User: A phenylalanine sits near the end of this target's chain, in a strand just ahead of the last residue, an aspartate. How does a minibinder meet that site? The target is HypA, a nickel metallochaperone for hydrogenase maturation from Acetobacterium.

Target sequence: MGRQFMARCNQCQTEFEVREGGGLDFYLLHCDTCGEEKVIRQEEVLEKIKKQDPAFSFNEKVEAIAGRCHDGHYRIKAKARCPNCQSDDYSAVTDANGEIRMTFYD

Starting binder: QPPPPPISRKMLDAMVEAVKASSASNFKFTFISRRFPRPVIFLGRRIGEILRLRRIYGSKSREAVLDLYSEEDIEEVLRRQ

Predicted structure:
Amino acid sequence: MGRQFMARCNQCQTEFEVREGGGLDFYLLHCDTCGEEKVIRQEEVLEKIKKQDPAFSFNEKVEAIAGRCHDGHYRIKAKARCPNCQSDDYSAVTDANGEIRMTFYD
Amino acid sequence: QPPPPPISRKMLDAMVEAVKASSASNFKFTFISRRFPRPVIFLGRRIGEILRLRRIYGSKSREAVLDLYSEEDIEEVLRRQ
């Protein structure tokens, strides 16, 4: 189960769109330094997971399949990061009426 | 015209957690699932909407709320209505 929403960075006030968590047929990873997203379909994981070191946990196998980001490594548990300052300290944006908006997916 | 299918307990729990974690007064949540022919949209206010959503989506709405809150919290909400 995942969610998508507009966030505001608490450090620099930049607004950016965030996804947190994968869905039923895909995994969502973030680079642990710059926050770049990577999506891997479940079908690709099933095909490639047998080539991974059997001593790795499932998450470690998926992360090995995802590979490296330019600035770091894609991780399942890494948060999104602000595109301006790379802080992972953000909050969901509320509009002028105090309304929060989120999309949930499974 | 058939009613929309009920949302899963998992989706309902995720929505309640988002309301609890937020300082927002109002919310608009969209649920997307292969179980639904179209997106399901919930609109509401923080405390009152949790109770209303349970009424909209099933005969056990109140029971699910009690699973998420203490009896003291639920009684206080009901007194203020």
């Amino acid at each position: 189960m995942g969610r998508q929403f507009m966030a505001r960075c608490n450090q620099c006030q930049t607004e950016f769109e965030v996804r947190e968590g994968g869905g039923l047929d895909f995994y969502l990873l973030h680079c642990d330094t710059c926050g770049e997203e990577k999506v891997i379909r479940q079908e690709e994981v099933l095909e490639k997971i047998k080539k991974q070191d059997p001593a790795f946990s499932f998450n470690e196998k998926v992360e090995a399949i995802a590979g490296r980001c330019h600035d770091g490594h894609y991780r399942i548990k890494a948060k999104a990061r602000c595109p301006n300052c790379q802080s992972d300290d953000y909050s969901a944006v509320t509009d002028a009426n105090g309304e929060i908006r989120m999309t949930f997916y499974d | 015209q058939p009613p929309p299918p009920p949302i899963s307990r998992k989706m309902l729990d995720a929505m309640v957690e988002a309301v609890k974690a937020s300082s927002a007064s109002n919310f608009k949540f969209t649920f997307i699932s292969r179980r639904f022919p179209r997106p399901v949209i919930f609109l509401g206010r923080r405390i009152g909407e949790i109770l209303r959503l349970r009424r909209i989506y099933g005969s056990k709405s109140r029971e699910a709320v009690l699973d998420l809150y203490s009896e003291e919290d639920i009684e206080e909400v009901l007194r203020r209505q």

Model: The structures and outcomes here are all computed, not measured. The binder's first strand pairs with the target's through backbone hydrogen bonds to I100, M102 and that phenylalanine, F104. Binder F27, F29 and F31 rest against those side chains, and the binder's first helix lies alongside. Mutations always refer to the binder, while M1 and residues numbered above 90 are the target's.

User: What happens with N26S and F31Q?

Model: Predicted binding is reduced. At opposite ends of the first strand, N26 lay against target E99 and F31 against F104. The variant has no reliable pose, so its new contacts are unknown. Replacing a ring with a polar amide may contribute.

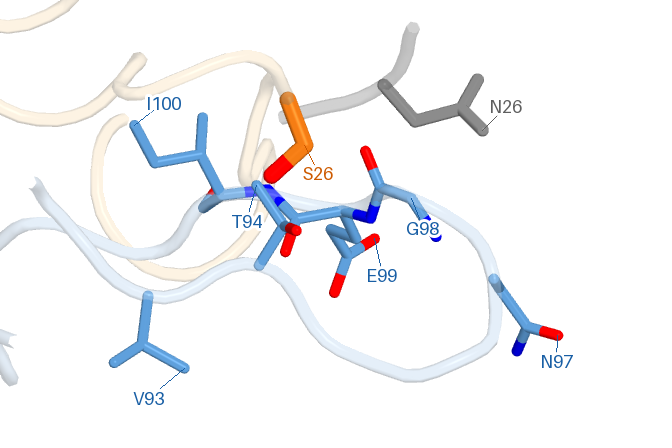
N26S near target E99 and I100, overlaid on the parent's pose, with old side chains gray, new ones orange and target residues blue. In every panel, a dashed line is a polar contact in that particular model; the text follows the consensus of the predictions, so the two can differ.

User: And F29D with F31Y?

Model: This variant comes out behind in the prediction, without a dependable placement. Both strand rings touched target F104, and F29 also met M102. Burying aspartate's charge there would probably be costly, though tyrosine's hydroxyl could matter too.

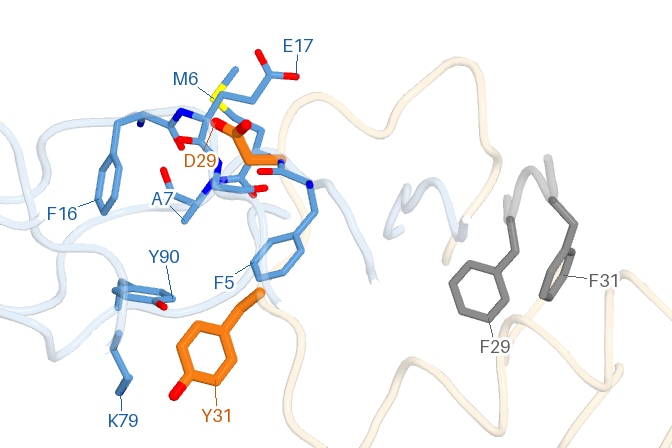
F29D and F31Y overlaid on the parent's pose, with target residues including F5, F16 and V18.

User: What about P6K and E72R?

Model: The variant is more likely to bind, by the model, and becomes the parent sequence. Position 6, in a loop, and position 72, in the second helix, make no lasting target contact before or after. The binder becomes more positive, but contacts don't explain the gain.

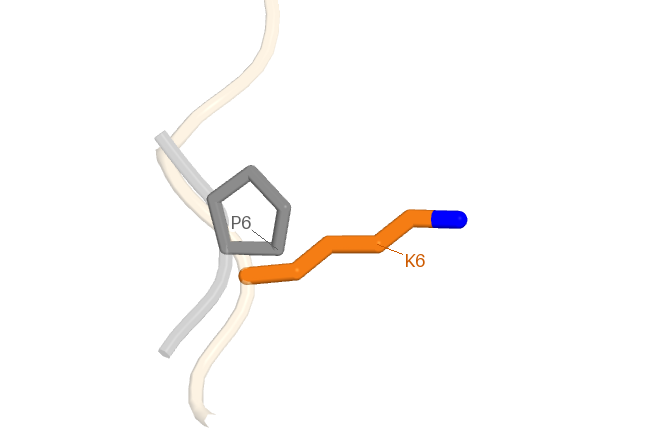
P6K, with no target residue near enough to draw.

User: How do K28R, F31L and S33Q fare together?

Model: Predicted binding is improved, and all three carry forward. In the strand, R28 keeps lysine's backbone bonds and its place against target E99 and R101, adding a salt bridge to E99. L31 still meets F104, while loop residue Q33 only grazes D106, which serine hydrogen-bonded. Binder I32 gains target Y105, as A18 and A24 lose their packing. The salt bridge is a plausible benefit, but this variant doesn't isolate it.

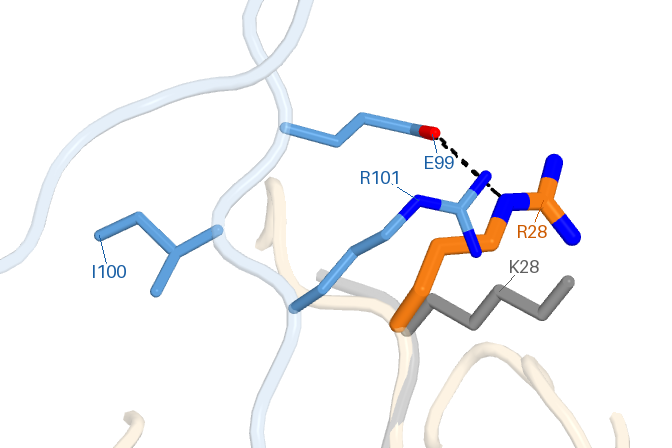
K28R beside target E99, I100 and R101.

User: What do A18N, F27I and Q33M do?

Model: They leave the binder far behind in the prediction, with no trustworthy pose. Helix residue A18 skimmed target M102 and F104, strand residue F27 covered I100 and M102, and Q33 brushed D106. A polar amide or a lost ring may disturb this greasy patch.

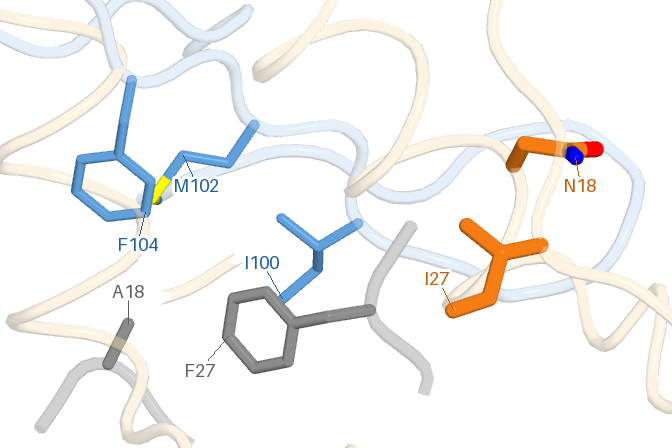
F27I and A18N overlaid on the parent's pose, with target I100, M102 and F104.

User: What about R28K alone?

Model: Predicted binding is sharply reduced, and the pose becomes uncertain. Lysine keeps the charge, so arginine's longer reach and broad guanidinium group probably suit target E99 better. The starting binder did dock with lysine, so the size of the penalty seems to depend on the surrounding sequence.

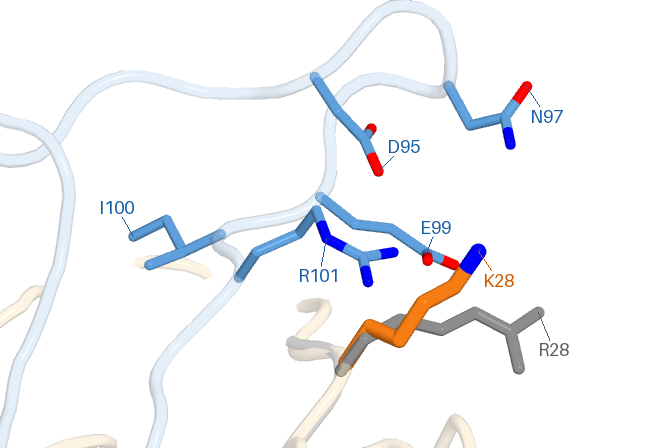
R28K with target residues including E99 and R101.

User: And F27I with F29I?

Model: The variant is much less likely to bind, by the model, and finds no firm placement. The strand's rings spanned target I100, M102 and F104. Isoleucine is hydrophobic and favors strands, which suggests that side-chain size and shape matter as well.

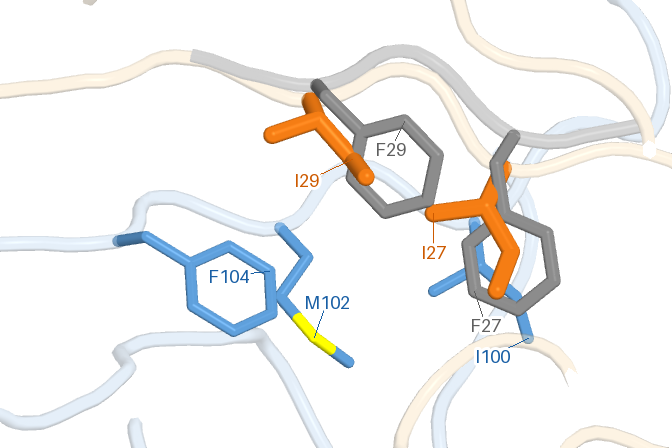
F29I and F27I with target I100, M102 and F104.

User: How about A18V and G44K?

Model: That pair comes out far behind in the prediction, with no settled pose. A18 lay at the edge of target M102 and F104, and G44, in the second strand, just reached R101. Valine might crowd the helix, or lysine might repel the target's arginine.

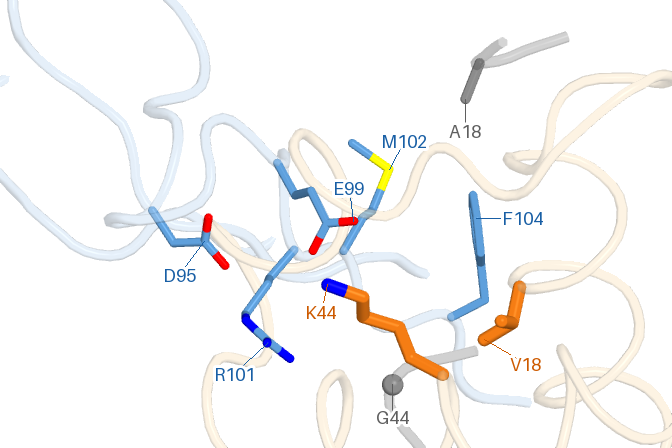
G44K and A18V overlaid on the parent's pose, with target residues including R101, M102 and F104.

User: What follows from K10E, A18V and R28D?

Model: Predicted binding drops steeply, and no placement is convincing. Helix residues K10 and A18 made only glancing contacts, with target M1 and with M102 and F104 respectively. Aspartate at 28 would put a negative charge where arginine paired with E99, a likely liability, though not one tested alone.

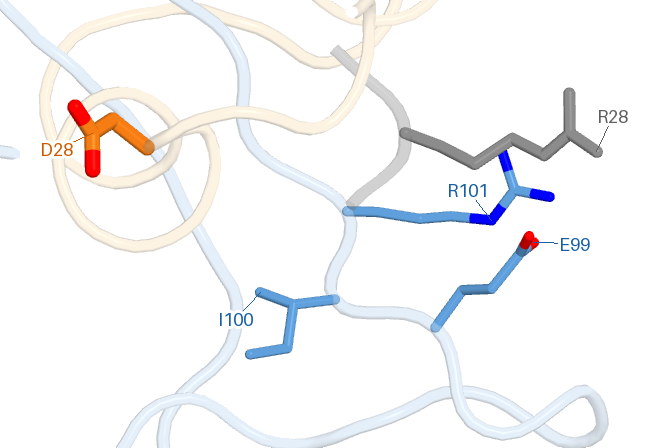
R28D overlaid on the parent's pose, with target E99, I100 and R101.

User: And R28V with F29Y?

Model: By the model, binding becomes far less likely, with the pose unresolved. Valine cannot make R28's salt bridge to target E99, and tyrosine adds a hydroxyl to the ring that lay on M102 and F104. Either could be responsible.

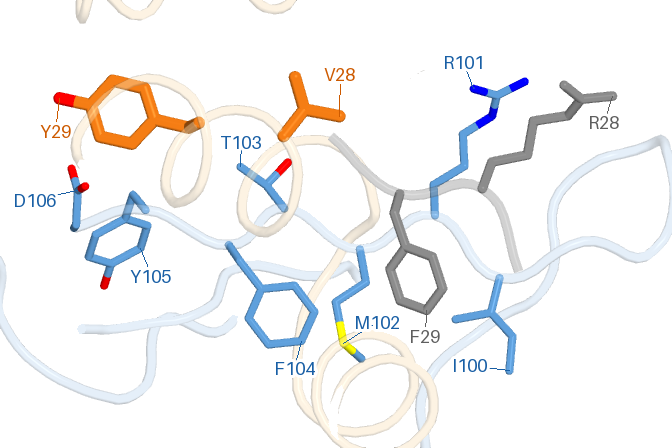
R28V and F29Y overlaid on the parent's pose, with target residues including R101, M102 and F104.

User: What about R28L, F29M and R35W?

Model: The prediction puts this variant far behind, without a credible pose. Leucine drops the charge facing target E99, and methionine trades the flat ring on M102 and F104 for a flexible chain. Tryptophan replaces a loop arginine that touched D106 and bonded to it through the backbone. Their effects can't be separated.

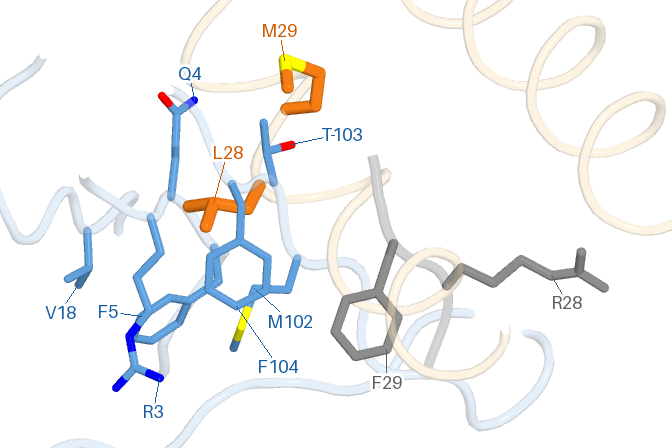
R28L and F29M overlaid on the parent's pose, with target residues including M102, T103 and F104.

User: How do M15Q and F27K fare?

Model: Predicted binding is greatly reduced, and the binder's position is unclear. Helix residue M15 leaned on target F104, and F27 on I100 and M102. Both replacements are polar, which probably suits that nonpolar face poorly.

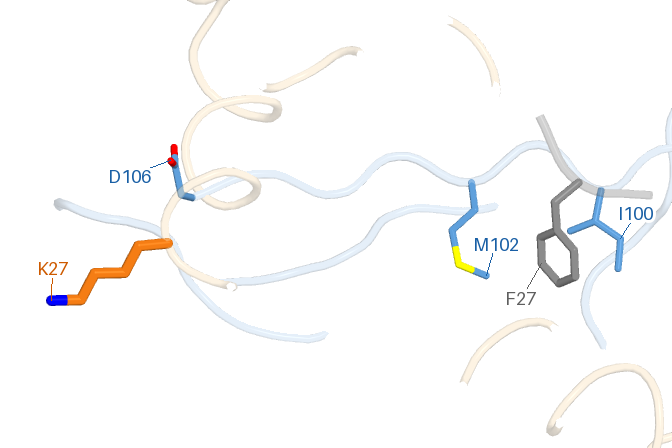
F27K overlaid on the parent's pose, with target I100, M102 and D106.

User: And R35H by itself?

Model: It comes out behind in the prediction. Arginine touched target D106 and made a backbone bond to it, whereas histidine holds no steady contact. Binder R46 also loses a salt bridge to E99. New contacts, binder A24 with target I100 and binder R34 with target L24, apparently don't compensate.

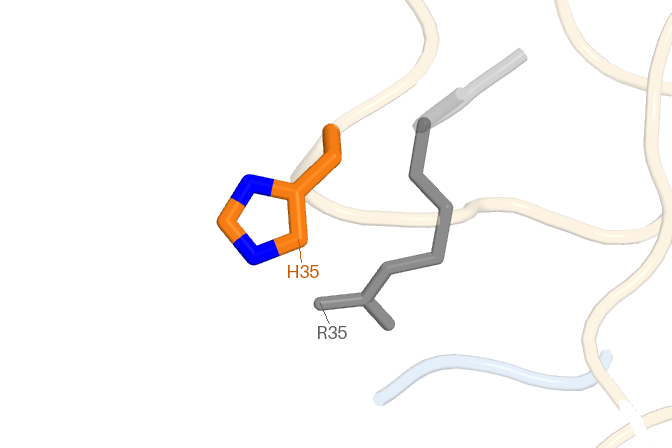
R35H with the old binder overlaid on the new pose, and no target residue near enough to draw.

User: What does R28T do?

Model: It makes the binder much less likely to bind, by the model, leaving no secure pose. Threonine suits strands, but it is short and uncharged. As with lysine, the loss suggests that arginine's side chain matters beside target E99 and R101.

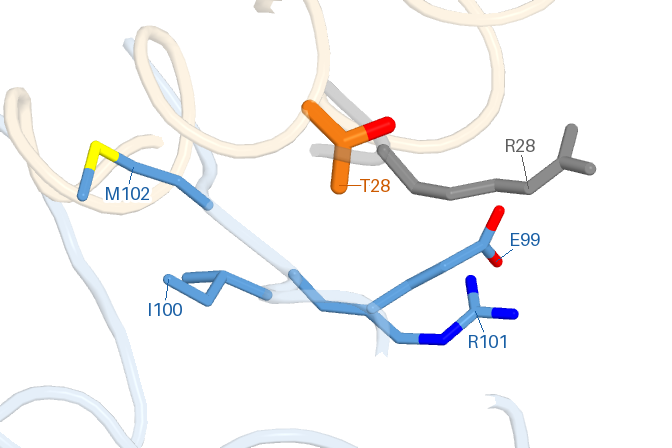
R28T overlaid on the parent's pose, with target E99, I100, R101 and M102.

User: What about A14L and F29H?

Model: Predicted binding falls a long way, and the docking is uncertain. Helix residue A14 sat against target M1 and F104, where leucine may not fit. Histidine keeps a ring at 29, but a smaller, more polar one for M102 and F104.

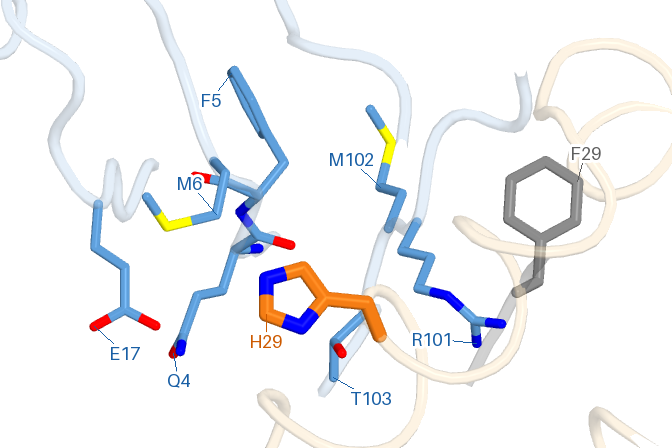
F29H overlaid on the parent's pose, with target residues including R101, M102 and T103.

User: And R28T together with T30E?

Model: This variant lands far behind in the prediction, with no reliable pose. Strand residue T30 lay against target T103 and made backbone bonds to M102 and F104. R28T alone already costs a great deal, so little can be learned about glutamate.

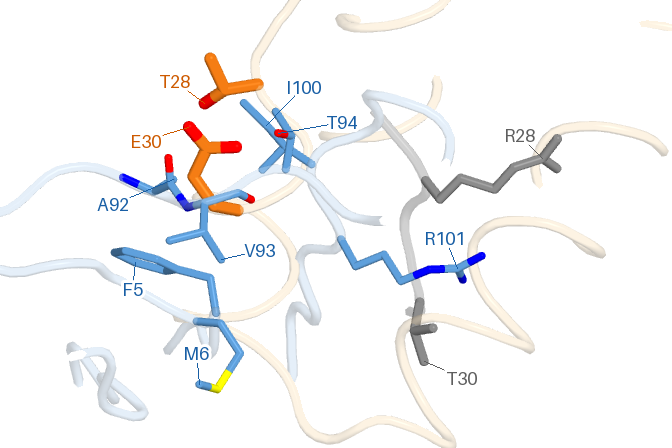
R28T and T30E overlaid on the parent's pose, with target residues including I100 and R101.

User: How about R28M, T30S and I32L?

Model: Predicted binding is much reduced, and placement is doubtful. Methionine has length but no charge for target E99. T30 and I32 both touched T103, with I32 also reaching Y105. Their replacements lack the branching near the backbone that favors strands, which may add to the loss.

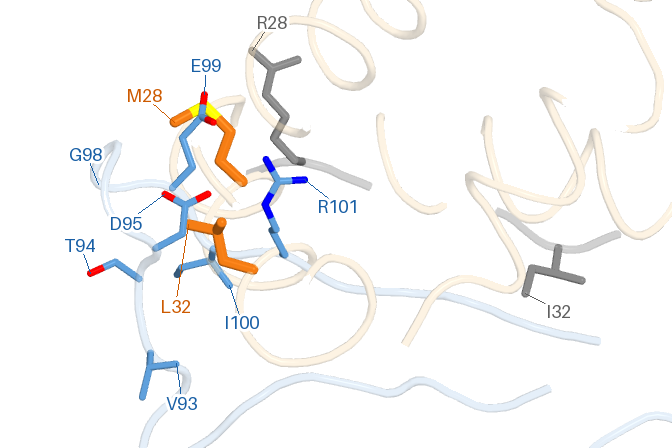
R28M and I32L overlaid on the parent's pose, with target residues including E99, I100 and R101.

User: What happens with K10S and Q33S?

Model: The variant comes out ahead in the prediction and becomes the parent sequence. Position 10 only brushes target M1 either way, while S33 restores the hydrogen bond to D106. Binder A18 and A24 regain their packing on M102 and I100, although I32 leaves Y105, and R34 and R35 lose backbone bonds to D106. Serine's bond may help, but neither mutation is tested alone.

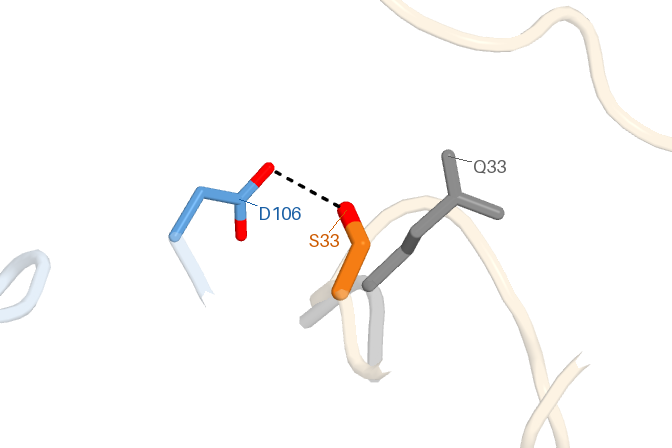
Q33S beside target D106.

User: And L31F?

Model: Predicted binding is improved, and the mutation is kept. Leucine touched target F104, whereas phenylalanine reaches both F104 and M1. Its broader ring probably fills that space better, even though binder M11, M15 and T30 give up contacts with D106, F104 and T103 respectively.

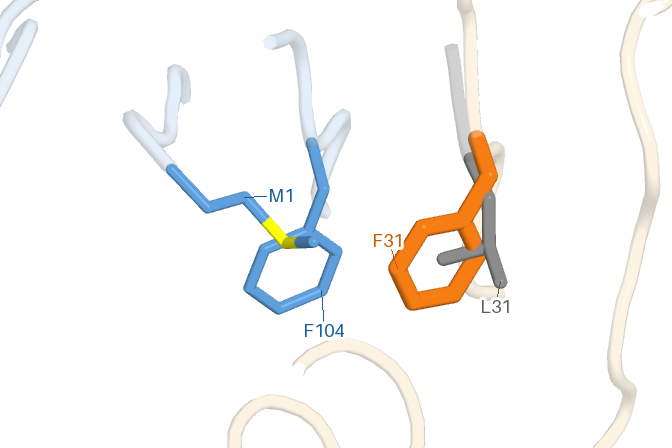
L31F with target M1 and F104.

User: Which design is best overall, and what does this target want?

Model: That last variant, which is far more likely to bind than the start, by the model, and has a confidently predicted interface. Its net mutations are P6K, K10S, K28R and E72R.

Final binder: QPPPPKISRSMLDAMVEAVKASSASNFRFTFISRRFPRPVIFLGRRIGEILRLRRIYGSKSREAVLDLYSERDIEEVLRRQ

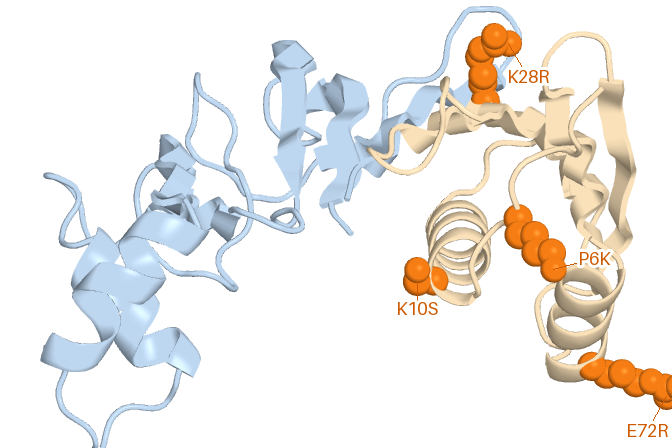
The final complex, with the target pale blue, the binder pale orange and side chains that differ from the start as orange spheres.

The predictions favor a binder strand, residues 26 to 32, paired backbone to backbone with target I100, M102 and F104. They favor phenylalanines at 27, 29 and 31 covering those side chains and M1, though only 31 is tested alone. Small alanines at 14 and 18 accompany them, and every variant enlarging either falls behind, always alongside other mutations.

Position 28 favors arginine, lying against target E99 and R101. It beats lysine and threonine directly, although its salt bridge is absent from the final model, so that bond may not be the whole reason. In the following loop, the favored design has S33 hydrogen-bonding to target D106, R34 forming a salt bridge with target D25, and arginine rather than histidine at 35.

The predictions argue against replacing R28, and more tentatively against putting polar or charged groups on the hydrophobic face, shrinking its rings or crowding the helix beside it.